Target, a peptidase inhibitor from Streptomyces: MRRSLTTLAMLSATGLAAVGLAPSASAAPKAAPNCPTTYFCIYSGKDYTGWRCMWATPAIPDTIGCGFIRSGLNVASAANSTSNTKTIYTGKSYEGRIGSVKNGTAGNLAGNYQIRSFR

Starting antibody Fv, numbered sequentially along each chain: VH: QVQLQQSGPRLVRPSQTLSLTCAISGDSVSNDDYTWSWIRQSPSRGLEWLGRTYYEDRWSNDYAVSVKSRITVNPDTSRNQFTLQLNSVTPEDTALYYCARLPDPLDDNLGAFEYWGQGTLVTVSS VL: QSALTQPASVSGSPGQSITISCTGTSSDIGYLDLVSWYQQHPDKAPKVLLYEVNKRPSGVSSRFSGSKSGNTASLTISGLQAEDQADYHCSSYSSSGPAVFGGGTKLTVL

Backbone model:
């Protein structure tokens, strides 16, 4: 599998006052410029273009709330700016596995279909 | 270069368990870009996908409905192989068995079975 | 019973074009554009000819082409050669798994 370029983002919050606020040492990189950290994003166009829907919820059993899914458009690309692998499915309730989108990665989908659930 | 080498008994008696092994070279069974399948072929049914194992933060399986109650596909990471167990076989399970690798259909991946084992003809008879 | 329907046999002469059909349902061929075609010579494992309906892997001749309309996919072999004599299998992703197969088509080159 070819891994898409993942933006390396280093957050350094050290030195916030002697009052003992301890910064988190890690940052979740964006998988695509228009997919904010902690979100899983799907796109109606290739290369993260077109209409976008995004979720911070770990699992979605039915993506019908996404406007372009409701309108009948297929998903052409996806980006996973979360810290966990996301498995994508063509059916609701996690039926019809297509594949895994690893954390911090993004790519175009092969074929023409909707993502109707993911987890 | 990826190669899949099969092994296992070629004659199995009815009601026993058919067991086959697929050894992998040039890749890892734990490579989470791929899933690892068993497919069989018979004159009456043609090619028939049976099931697969794959790593996705943990090991998982998918099985065809027709054999789901009798099949197990397990990885063996220490030997870099995966196995088929098909319980309670009948003569209808006589077939040429293949292992094969399937990439997820993402990015530039070839979303088809590009690498196959050499095939193992298994006969189920008394 | 195979999940996808193919003709049992087809034949053609060298230089001709032939087409092999593969008919399924809205749950497989008609649902996704994830259709593959395999060539299988006697005593050999299947070899992928096409994936994603009409894409050729590196090294596969442009004589092999694919299409899909509704619930039917087609493999066309142009400029038929003796070495094309083989069995041909279609496959599709489905709602129940990553592959349902046709029953296979024996191509005879006359």
């Amino acid at each position: 599998m070819r891994r898409s370029l993942t933006t390396l983002a280093m957050l350094s919050a050290t030195g916030l006052a002697a009052v003992g606020l301890a910064p988190s040492a890690s940052a979740a990189p964006k998988a695509a410029p228009n997919c904010p950290t902690t979100y899983f994003c799907i796109y109606s166009g290739k290369d993260y273009t077109g209409w976008r829907c995004m979720w911070a919820t770990p699992a979605i059993p039915d993506t019908i709330g996404c406007g372009f899914i409701r309108s009948g458009l297929n998903v052409a690309s996806a980006a996973n700016s979360t810290s966990n692998t996301k498995t994508i499915y063509t059916g609701k309730s996690y039926e019809g596995r297509i594949g895994s989108v690893k954390n911090g990665t993004a790519g175009n989908l092969a074929g023409n279909y909707q993502i109707r659930s993911f987890r | 270069q990826v190669q899949l080498q099969q092994s296992g008994p070629r004659l199995v008696r009815p009601s026993q368990t058919l067991s086959l092994t697929c050894a992998i070279s040039g890749d890892s069974v734990s490579n989470d870009d791929y899933t690892w399948s068993w497919i069989r072929q018979s004159p009456s049914r043609g090619l028939e996908w049976l099931g697969r194992t794959y790593y996705e933060d943990r090991w998982s399986n998918d099985y065809a409905v027709s054999v789901k109650s009798r099949i197990t596909v397990n990885p063996d990471t220490s030997r870099n192989q995966f196995t088929l167990q098909l319980n309670s076989v009948t003569p209808e399970d006589t077939a040429l068995y293949y292992c094969a690798r399937l990439p997820d259909p993402l990015d530039d991946n070839l979303g088809a079975f590009e690498y196959w084992g050499q095939g193992t003809l298994v006969t189920v008879s008394s | 019973q195979s999940a996808l329907t193919q003709p049992a046999s087809v034949s053609g002469s060298p230089g001709q074009s032939i087409t092999i059909s593969c008919t399924g349902t809205s749950s497989d061929i008609g649902y996704l554009d994830l259709v593959s075609w395999y060539q299988q010579h006697p005593d050999k494992a299947p070899k992928v000819l096409l994936y994603e309906v009409n894409k050729r892997p590196s090294g596969v001749s442009s004589r092999f082409s694919g299409s899909k309309s509704g619930n039917t996919a087609s493999l066309t072999i142009s400029g038929l050669q003796a070495e094309d004599q083989a069995d041909y299998h279609c496959s599709s992703y489905s709602s129940s798994g990553p592959a349902v197969f046709g029953g296979g088509t024996k191509l005879t080159v006359l």

All structures and outcomes below are computed predictions, not measurements, and real binding may differ.

## Variant 1: heavy-chain Glu56Asp

Heavy-chain Glu56, in CDR-H2, forms a salt bridge with target Arg97 and hydrogen bonds with target Thr87 and Ser100. After Glu56Asp, the binder is predicted to hold the target more tightly than the starting design does.

Asp56 keeps the Arg97 and Thr87 contacts but loses Ser100, while light-chain Tyr93 comes to rest against target Ile98. The shorter side chain may supply the same charge with less flexibility to lose on binding. This variant becomes the parent, the design on which further substitutions are made.

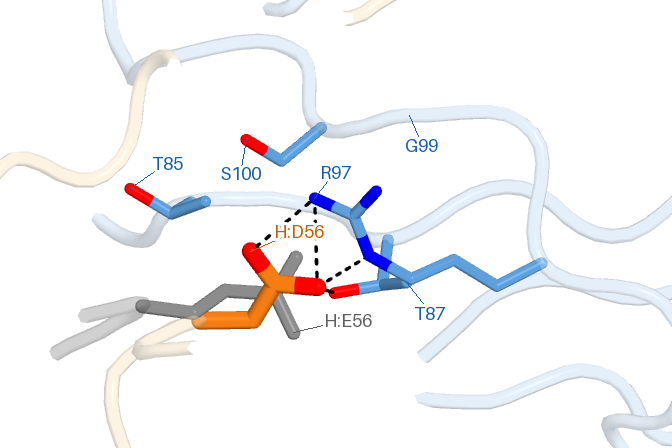
Heavy-chain Glu56Asp near target Thr87, Arg97 and Ser100, with the old side chain gray, the new one orange and target residues blue. In every panel, a dashed line is a polar contact in that particular model; some don't hold up in repeat predictions, and the text doesn't count them.

## Variant 2: light-chain Glu52Met

Light-chain Glu52, in CDR-L2, lies against target Ala110. For predicted binding, Glu52Met is strongly detrimental.

Met52 still touches Ala110, but heavy-chain Leu106 leaves target Leu109, and light-chain Leu32 loses its backbone hydrogen bond with target Asn112. The carboxylate may therefore help position neighbouring loops. The parent keeps Glu52.

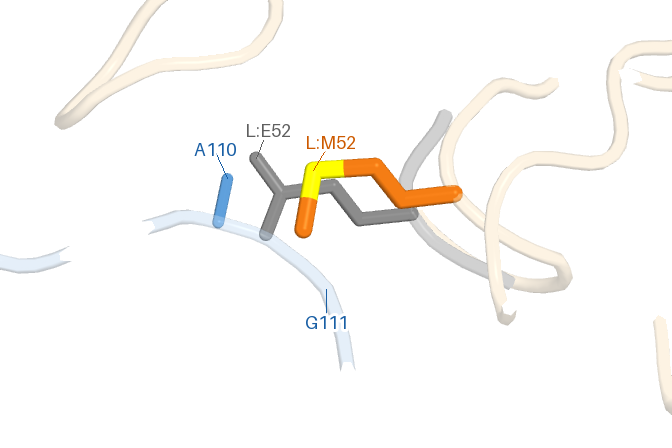
Light-chain Glu52Met beside target Ala110 and Gly111.

## Variant 3: light-chain Tyr93Pro

Light-chain Tyr93, in CDR-L3, contacts target Ile98. The model estimates that Tyr93Pro greatly diminishes binding.

Pro93 makes no lasting contact with the target. Losing the aromatic ring probably costs hydrophobic packing, and proline may also distort the loop. Tyr93 stays.

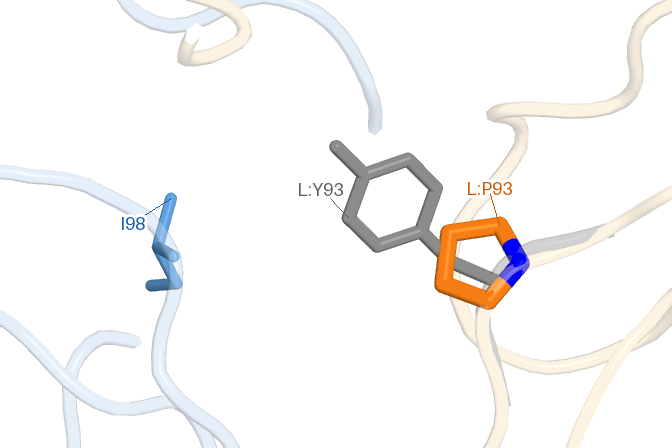
Light-chain Tyr93Pro with target Ile98.

## Variant 4: heavy-chain Pro105Val and light-chain Tyr31Gly

Heavy-chain Pro105, in CDR-H3, sits against target Ile98 and shares a backbone hydrogen bond with target Ala110. Light-chain Tyr31, in CDR-L1, touches target Thr90. After both substitutions, the binder is expected to hold on more loosely than the parent does.

Val105 reproduces the proline's contacts, whereas Gly31 loses Thr90 and only grazes target Asn112. Either change could make its loop more flexible, so the cost cannot be assigned. Neither is kept.

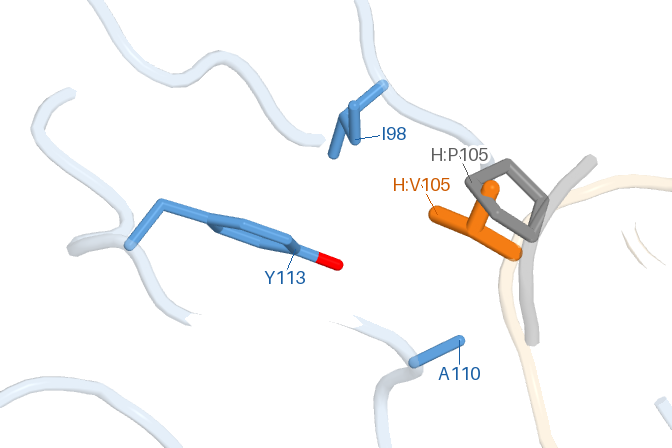
Heavy-chain Pro105Val among target Ile98, Ala110 and Tyr113.

## Variant 5: light-chain Leu32Phe and Tyr93Leu

Light-chain Leu32, in CDR-L1, rests on target Thr90 and Tyr113 and bonds backbone to backbone with target Asn112. Light-chain Tyr93 contacts target Ile98. For modelled binding, the pair is highly detrimental.

Phe32 preserves the leucine's contacts, but Leu93 loses Ile98 and merely brushes Thr90, which light-chain Tyr31 no longer touches. Loss of the ring at position 93 is a plausible cause, as in variant 3, although it is not isolated here. The parent is unchanged.

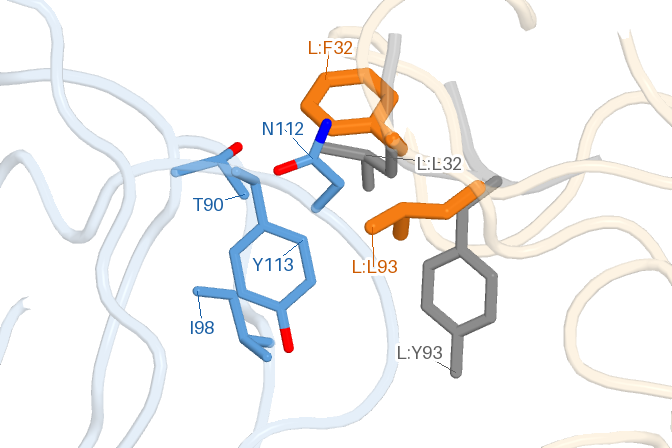
Light-chain Leu32Phe and Tyr93Leu with target Thr90, Ile98, Asn112 and Tyr113.

## Variant 6: light-chain Leu32Phe and Ser95Arg

Light-chain Leu32, which contacts target Thr90, Asn112 and Tyr113, now changes together with Ser95, a CDR-L3 residue with no stable target contact. The model estimates that this pair boosts binding.

Phe32 again preserves the existing contacts, and Arg95 finds no steady partner. Light-chain Tyr93, however, takes over from Tyr31 against target Thr90, gaining hydrogen bonds to it and to the target Gly96 backbone. The benefit may thus be indirect, through better seating of the light-chain loops. Both substitutions enter the parent, with their separate contributions unknown.

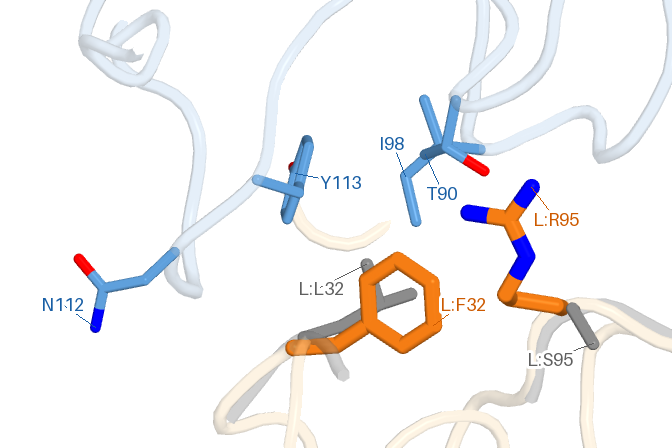
Light-chain Leu32Phe and Ser95Arg with target Thr90, Ile98, Asn112 and Tyr113.

## Variant 7: heavy-chain Asp57Thr and Leu106Asn

Heavy-chain Asp57, in CDR-H2, hydrogen-bonds to target Thr85, and Leu106, in CDR-H3, lies against target Met1 and Leu109. With both replaced, the binder is predicted to grip far more loosely than the parent does.

Thr57 touches Thr85 without hydrogen bonding, and Asn106 loses Leu109. Heavy-chain Asp107 gains a salt bridge to target Lys46 and trades its backbone pairing with target Asn108 for a different hydrogen bond. The gains apparently cannot offset the lost polar and hydrophobic contacts. Both substitutions are dropped.

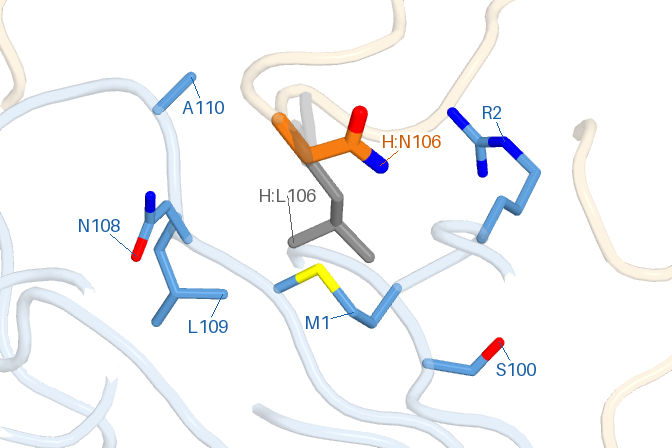
Heavy-chain Leu106Asn near target Met1, Asn108 and Leu109.

## Variant 8: heavy-chain Asp33Glu and Arg58Gly

Heavy-chain Asp33, in CDR-H1, forms a salt bridge with target Lys102 and touches target Arg2. Arg58, in CDR-H2, has no consistent target contact. For computed binding, the combination is detrimental.

Glu33 keeps the salt bridge but loses Arg2, and heavy-chain Asp57 loses its hydrogen bonds to target Thr85. An adjacent glycine may loosen Asp57, though the longer Glu33 could also contribute. Neither is carried forward.

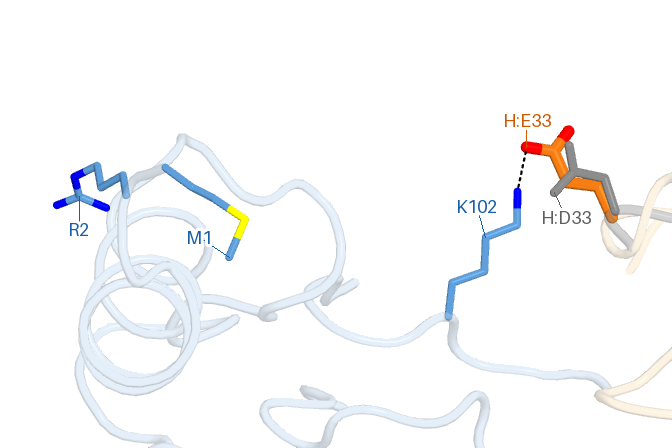
Heavy-chain Asp33Glu with target Met1, Arg2 and Lys102.

## Variant 9: heavy-chain Glu114Gln

Heavy-chain Glu114, at the base of CDR-H3, does not steadily engage the target. The model estimates that Glu114Gln leaves binding essentially unchanged.

Gln114 is similarly uninvolved, suggesting that this charge matters little to the interface. The parent retains Glu114.

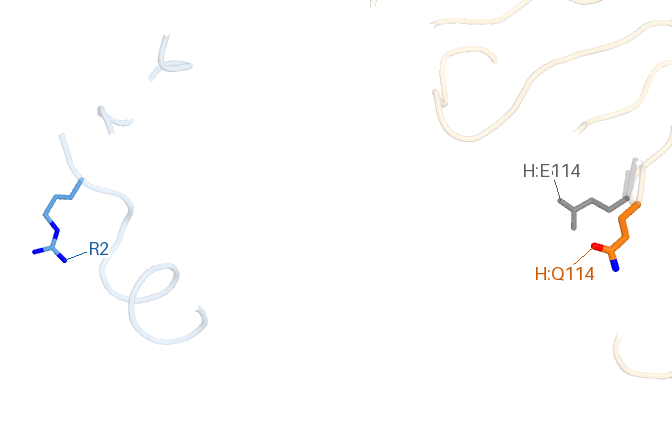
Heavy-chain Glu114Gln with target Arg2.

## Variant 10: heavy-chain Asn109Trp

Heavy-chain Asn109, in CDR-H3, only skims target Arg2. After Asn109Trp, the binder is expected to hold the target more loosely than the parent does.

Trp109 lies more fully against Arg2, so the contacts do not explain the decline. Asn109 stays.

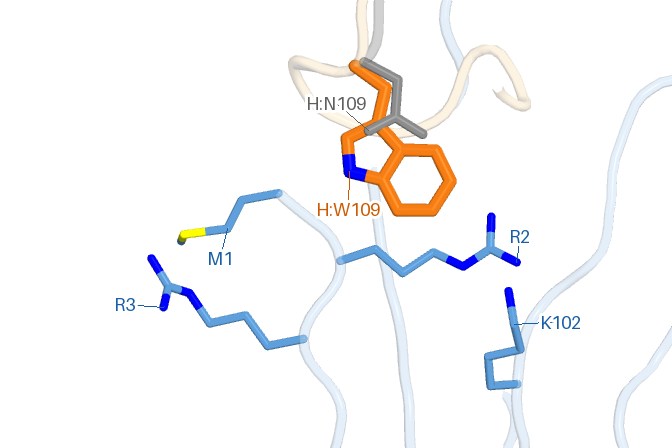
Heavy-chain Asn109Trp near target Met1, Arg2, Arg3 and Lys102.

## Variant 11: heavy-chain Asp56Leu

In the current parent, heavy-chain Asp56 pairs with target Arg97 and hydrogen-bonds to target Thr87 and Ser100. For predicted binding, Asp56Leu is severely detrimental.

The model cannot place this variant reliably on the target, so its contacts are unknown. Leucine resembles aspartate in shape but lacks its charge and hydrogen-bond acceptors, which this polar site probably requires. Asp56 is retained.

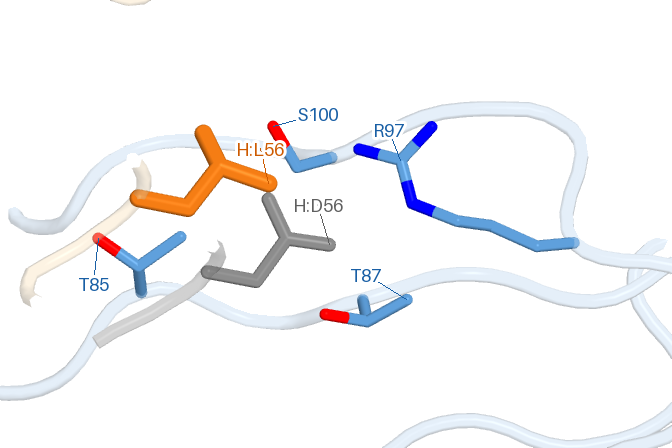
Heavy-chain Asp56Leu with target Thr85, Thr87, Arg97 and Ser100.

## Variant 12: light-chain Phe32Gln

Light-chain Phe32 rests on target Thr90 and Tyr113, with a backbone hydrogen bond to target Asn112. The model estimates that Phe32Gln sharply diminishes binding.

Gln32 still touches Tyr113 and bonds to its backbone, but loses Asn112 and cedes Thr90 to light-chain Tyr31. Light-chain Leu34 also leaves target Ala110. Since leucine and phenylalanine both span Thr90 and Tyr113, hydrophobic bulk seems more useful here than new polar contacts. Phe32 remains.

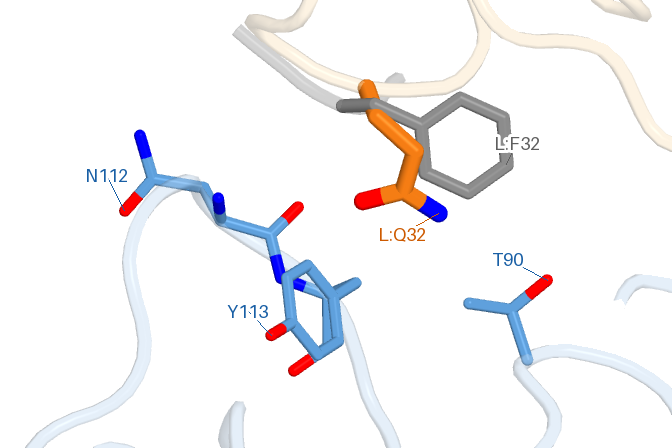
Light-chain Phe32Gln beside target Thr90, Asn112 and Tyr113.

## Variant 13: heavy-chain Asp56Glu and light-chain Tyr93Phe

Heavy-chain Asp56 engages target Thr87, Arg97 and Ser100. Light-chain Tyr93 lies against target Thr90 and Ile98, hydrogen-bonding to Thr90 and the backbone of target Gly96 and Arg97. After both substitutions, the predicted hold is looser than the parent's.

Glu56 keeps the salt bridge but not the Ser100 hydrogen bond, and heavy-chain Asp57 loses its bonds to target Thr85. Phe93 keeps the packing but, lacking a hydroxyl, loses the hydrogen bonds. Variant 1 suggests that glutamate carries some cost, while the hydroxyl's share is unresolved. Neither substitution is kept.

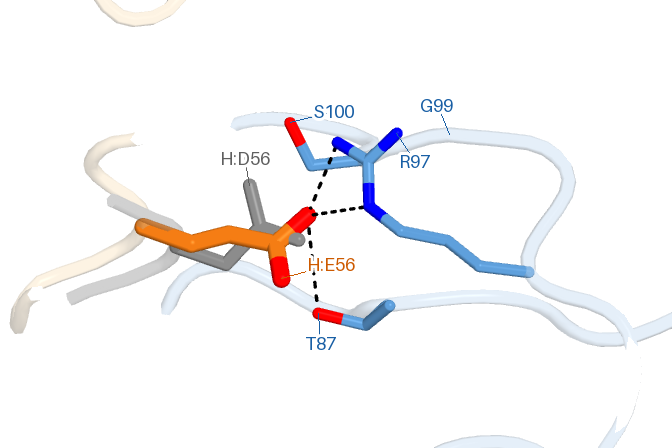
Heavy-chain Asp56Glu with target Thr87, Arg97, Gly99 and Ser100.

## Variant 14: heavy-chain Thr35Ile

Heavy-chain Thr35, in CDR-H1, makes only glancing contact with target Arg97. For modelled binding, Thr35Ile is strongly detrimental.

Ile35 touches Arg97 just as lightly, but heavy-chain Arg52 loses a hydrogen bond to that residue's backbone, and light-chain Tyr93 disengages from target Thr90. A larger, nonpolar side chain may disturb the arrangement around Arg97. Thr35 stays.

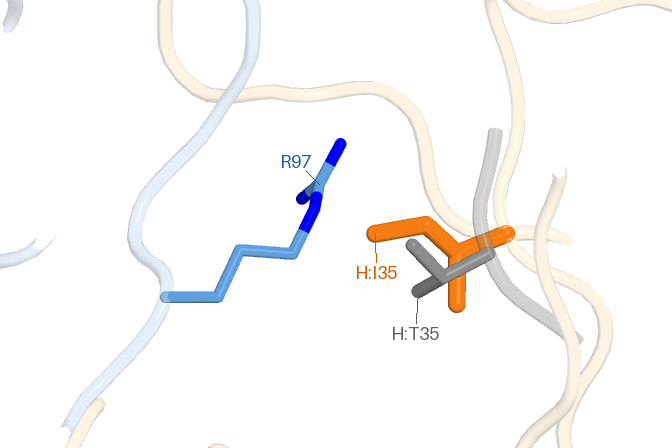
Heavy-chain Thr35Ile next to target Arg97.

## Variant 15: heavy-chain Asp107Asn and light-chain Tyr31His

Heavy-chain Asp107, in CDR-H3, sits against target Gly107 and hydrogen-bonds to the target Asn108 backbone. Light-chain Tyr31 now only grazes target Asn112. The model estimates that the two substitutions together boost binding.

Asn107 keeps the aspartate's contacts, so these evidently need no negative charge. His31 lightly touches target Asn112 and Tyr113. Light-chain Arg95 gains a hydrogen bond to target Thr90, while heavy-chain Arg52 loses its bond to target Arg97. The smaller histidine may make room for Arg95, or the neutral amide may be easier to bury. Both substitutions join the parent.

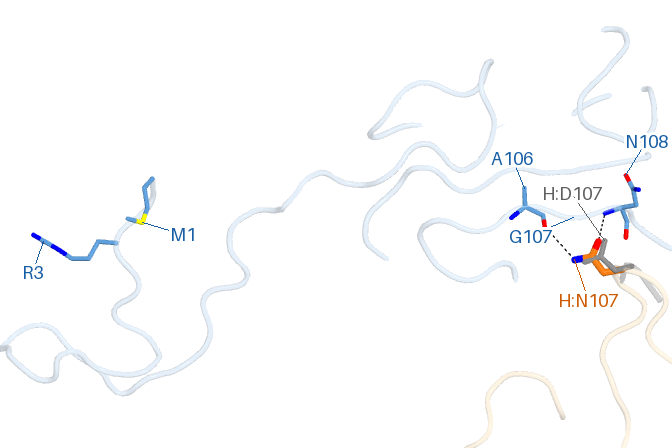
Heavy-chain Asp107Asn alongside target Ala106, Gly107 and Asn108.

## Variant 16: heavy-chain Thr35Trp

Heavy-chain Thr35 still just brushes target Arg97. After Thr35Trp, the binder is predicted to hold on far more loosely than the parent does.

No dependable bound arrangement emerges. Together with Thr35Ile, this suggests that the position has little room for hydrophobic bulk. The parent stands.

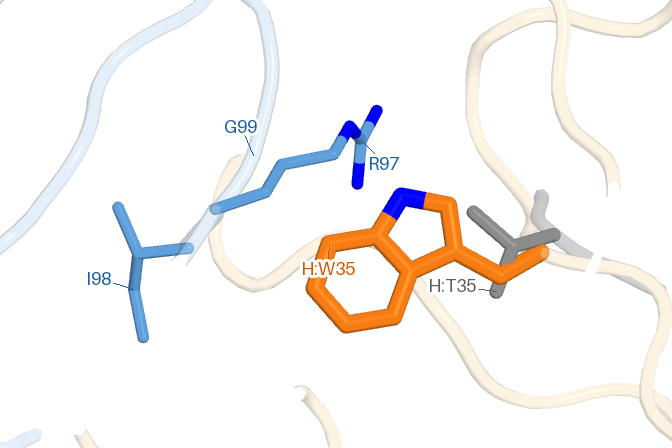
Heavy-chain Thr35Trp, laid onto the parent's pose, with target Arg97, Ile98 and Gly99.

## Final design and target preferences

Variant 15 is the best design overall and is predicted to bind far better than the start. It carries heavy-chain Glu56Asp and Asp107Asn with light-chain Tyr31His, Leu32Phe and Ser95Arg.

Final sequence: VH: QVQLQQSGPRLVRPSQTLSLTCAISGDSVSNDDYTWSWIRQSPSRGLEWLGRTYYDDRWSNDYAVSVKSRITVNPDTSRNQFTLQLNSVTPEDTALYYCARLPDPLNDNLGAFEYWGQGTLVTVSS VL: QSALTQPASVSGSPGQSITISCTGTSSDIGHFDLVSWYQQHPDKAPKVLLYEVNKRPSGVSSRFSGSKSGNTASLTISGLQAEDQADYHCSSYSRSGPAVFGGGTKLTVL

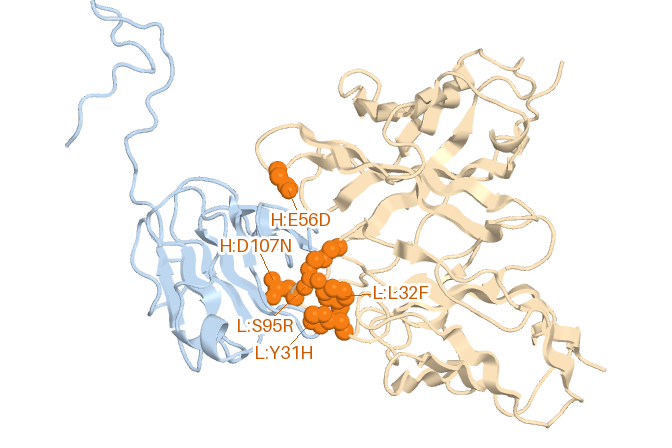
The final complex, with the target pale blue, the binder pale orange and side chains that differ from the start as orange spheres.

On the heavy chain, the predictions favor acidic residues facing the target's basic and hydroxyl groups. Position 56 does best as aspartate, which meets target Arg97, Thr87 and Ser100. Heavy-chain Asp104 also pairs with Arg97, Asp33 with target Lys102, and Asp57 bonds to target Thr85. In CDR-H3, Pro105 and Leu106 cover target Ile98 and Leu109, while a neutral Asn107 suffices to bond with the target Asn108 backbone.

On the light chain, they favor a hydrophobic residue at position 32 against target Thr90 and Tyr113, with Leu34 nearby, and glutamate at 52. Tyrosine at 93 combines packing on target Ile98 with hydrogen bonding to Thr90, which light-chain Arg95 also reaches in the final design.

The predictions argue against removing the charge at heavy-chain 56, placing bulky hydrophobic residues at heavy-chain 35 or 109, making light-chain 32 polar, or losing the aromatic ring at light-chain 93. Even a residue with little target contact can be costly to replace, probably because it positions those that carry the interface.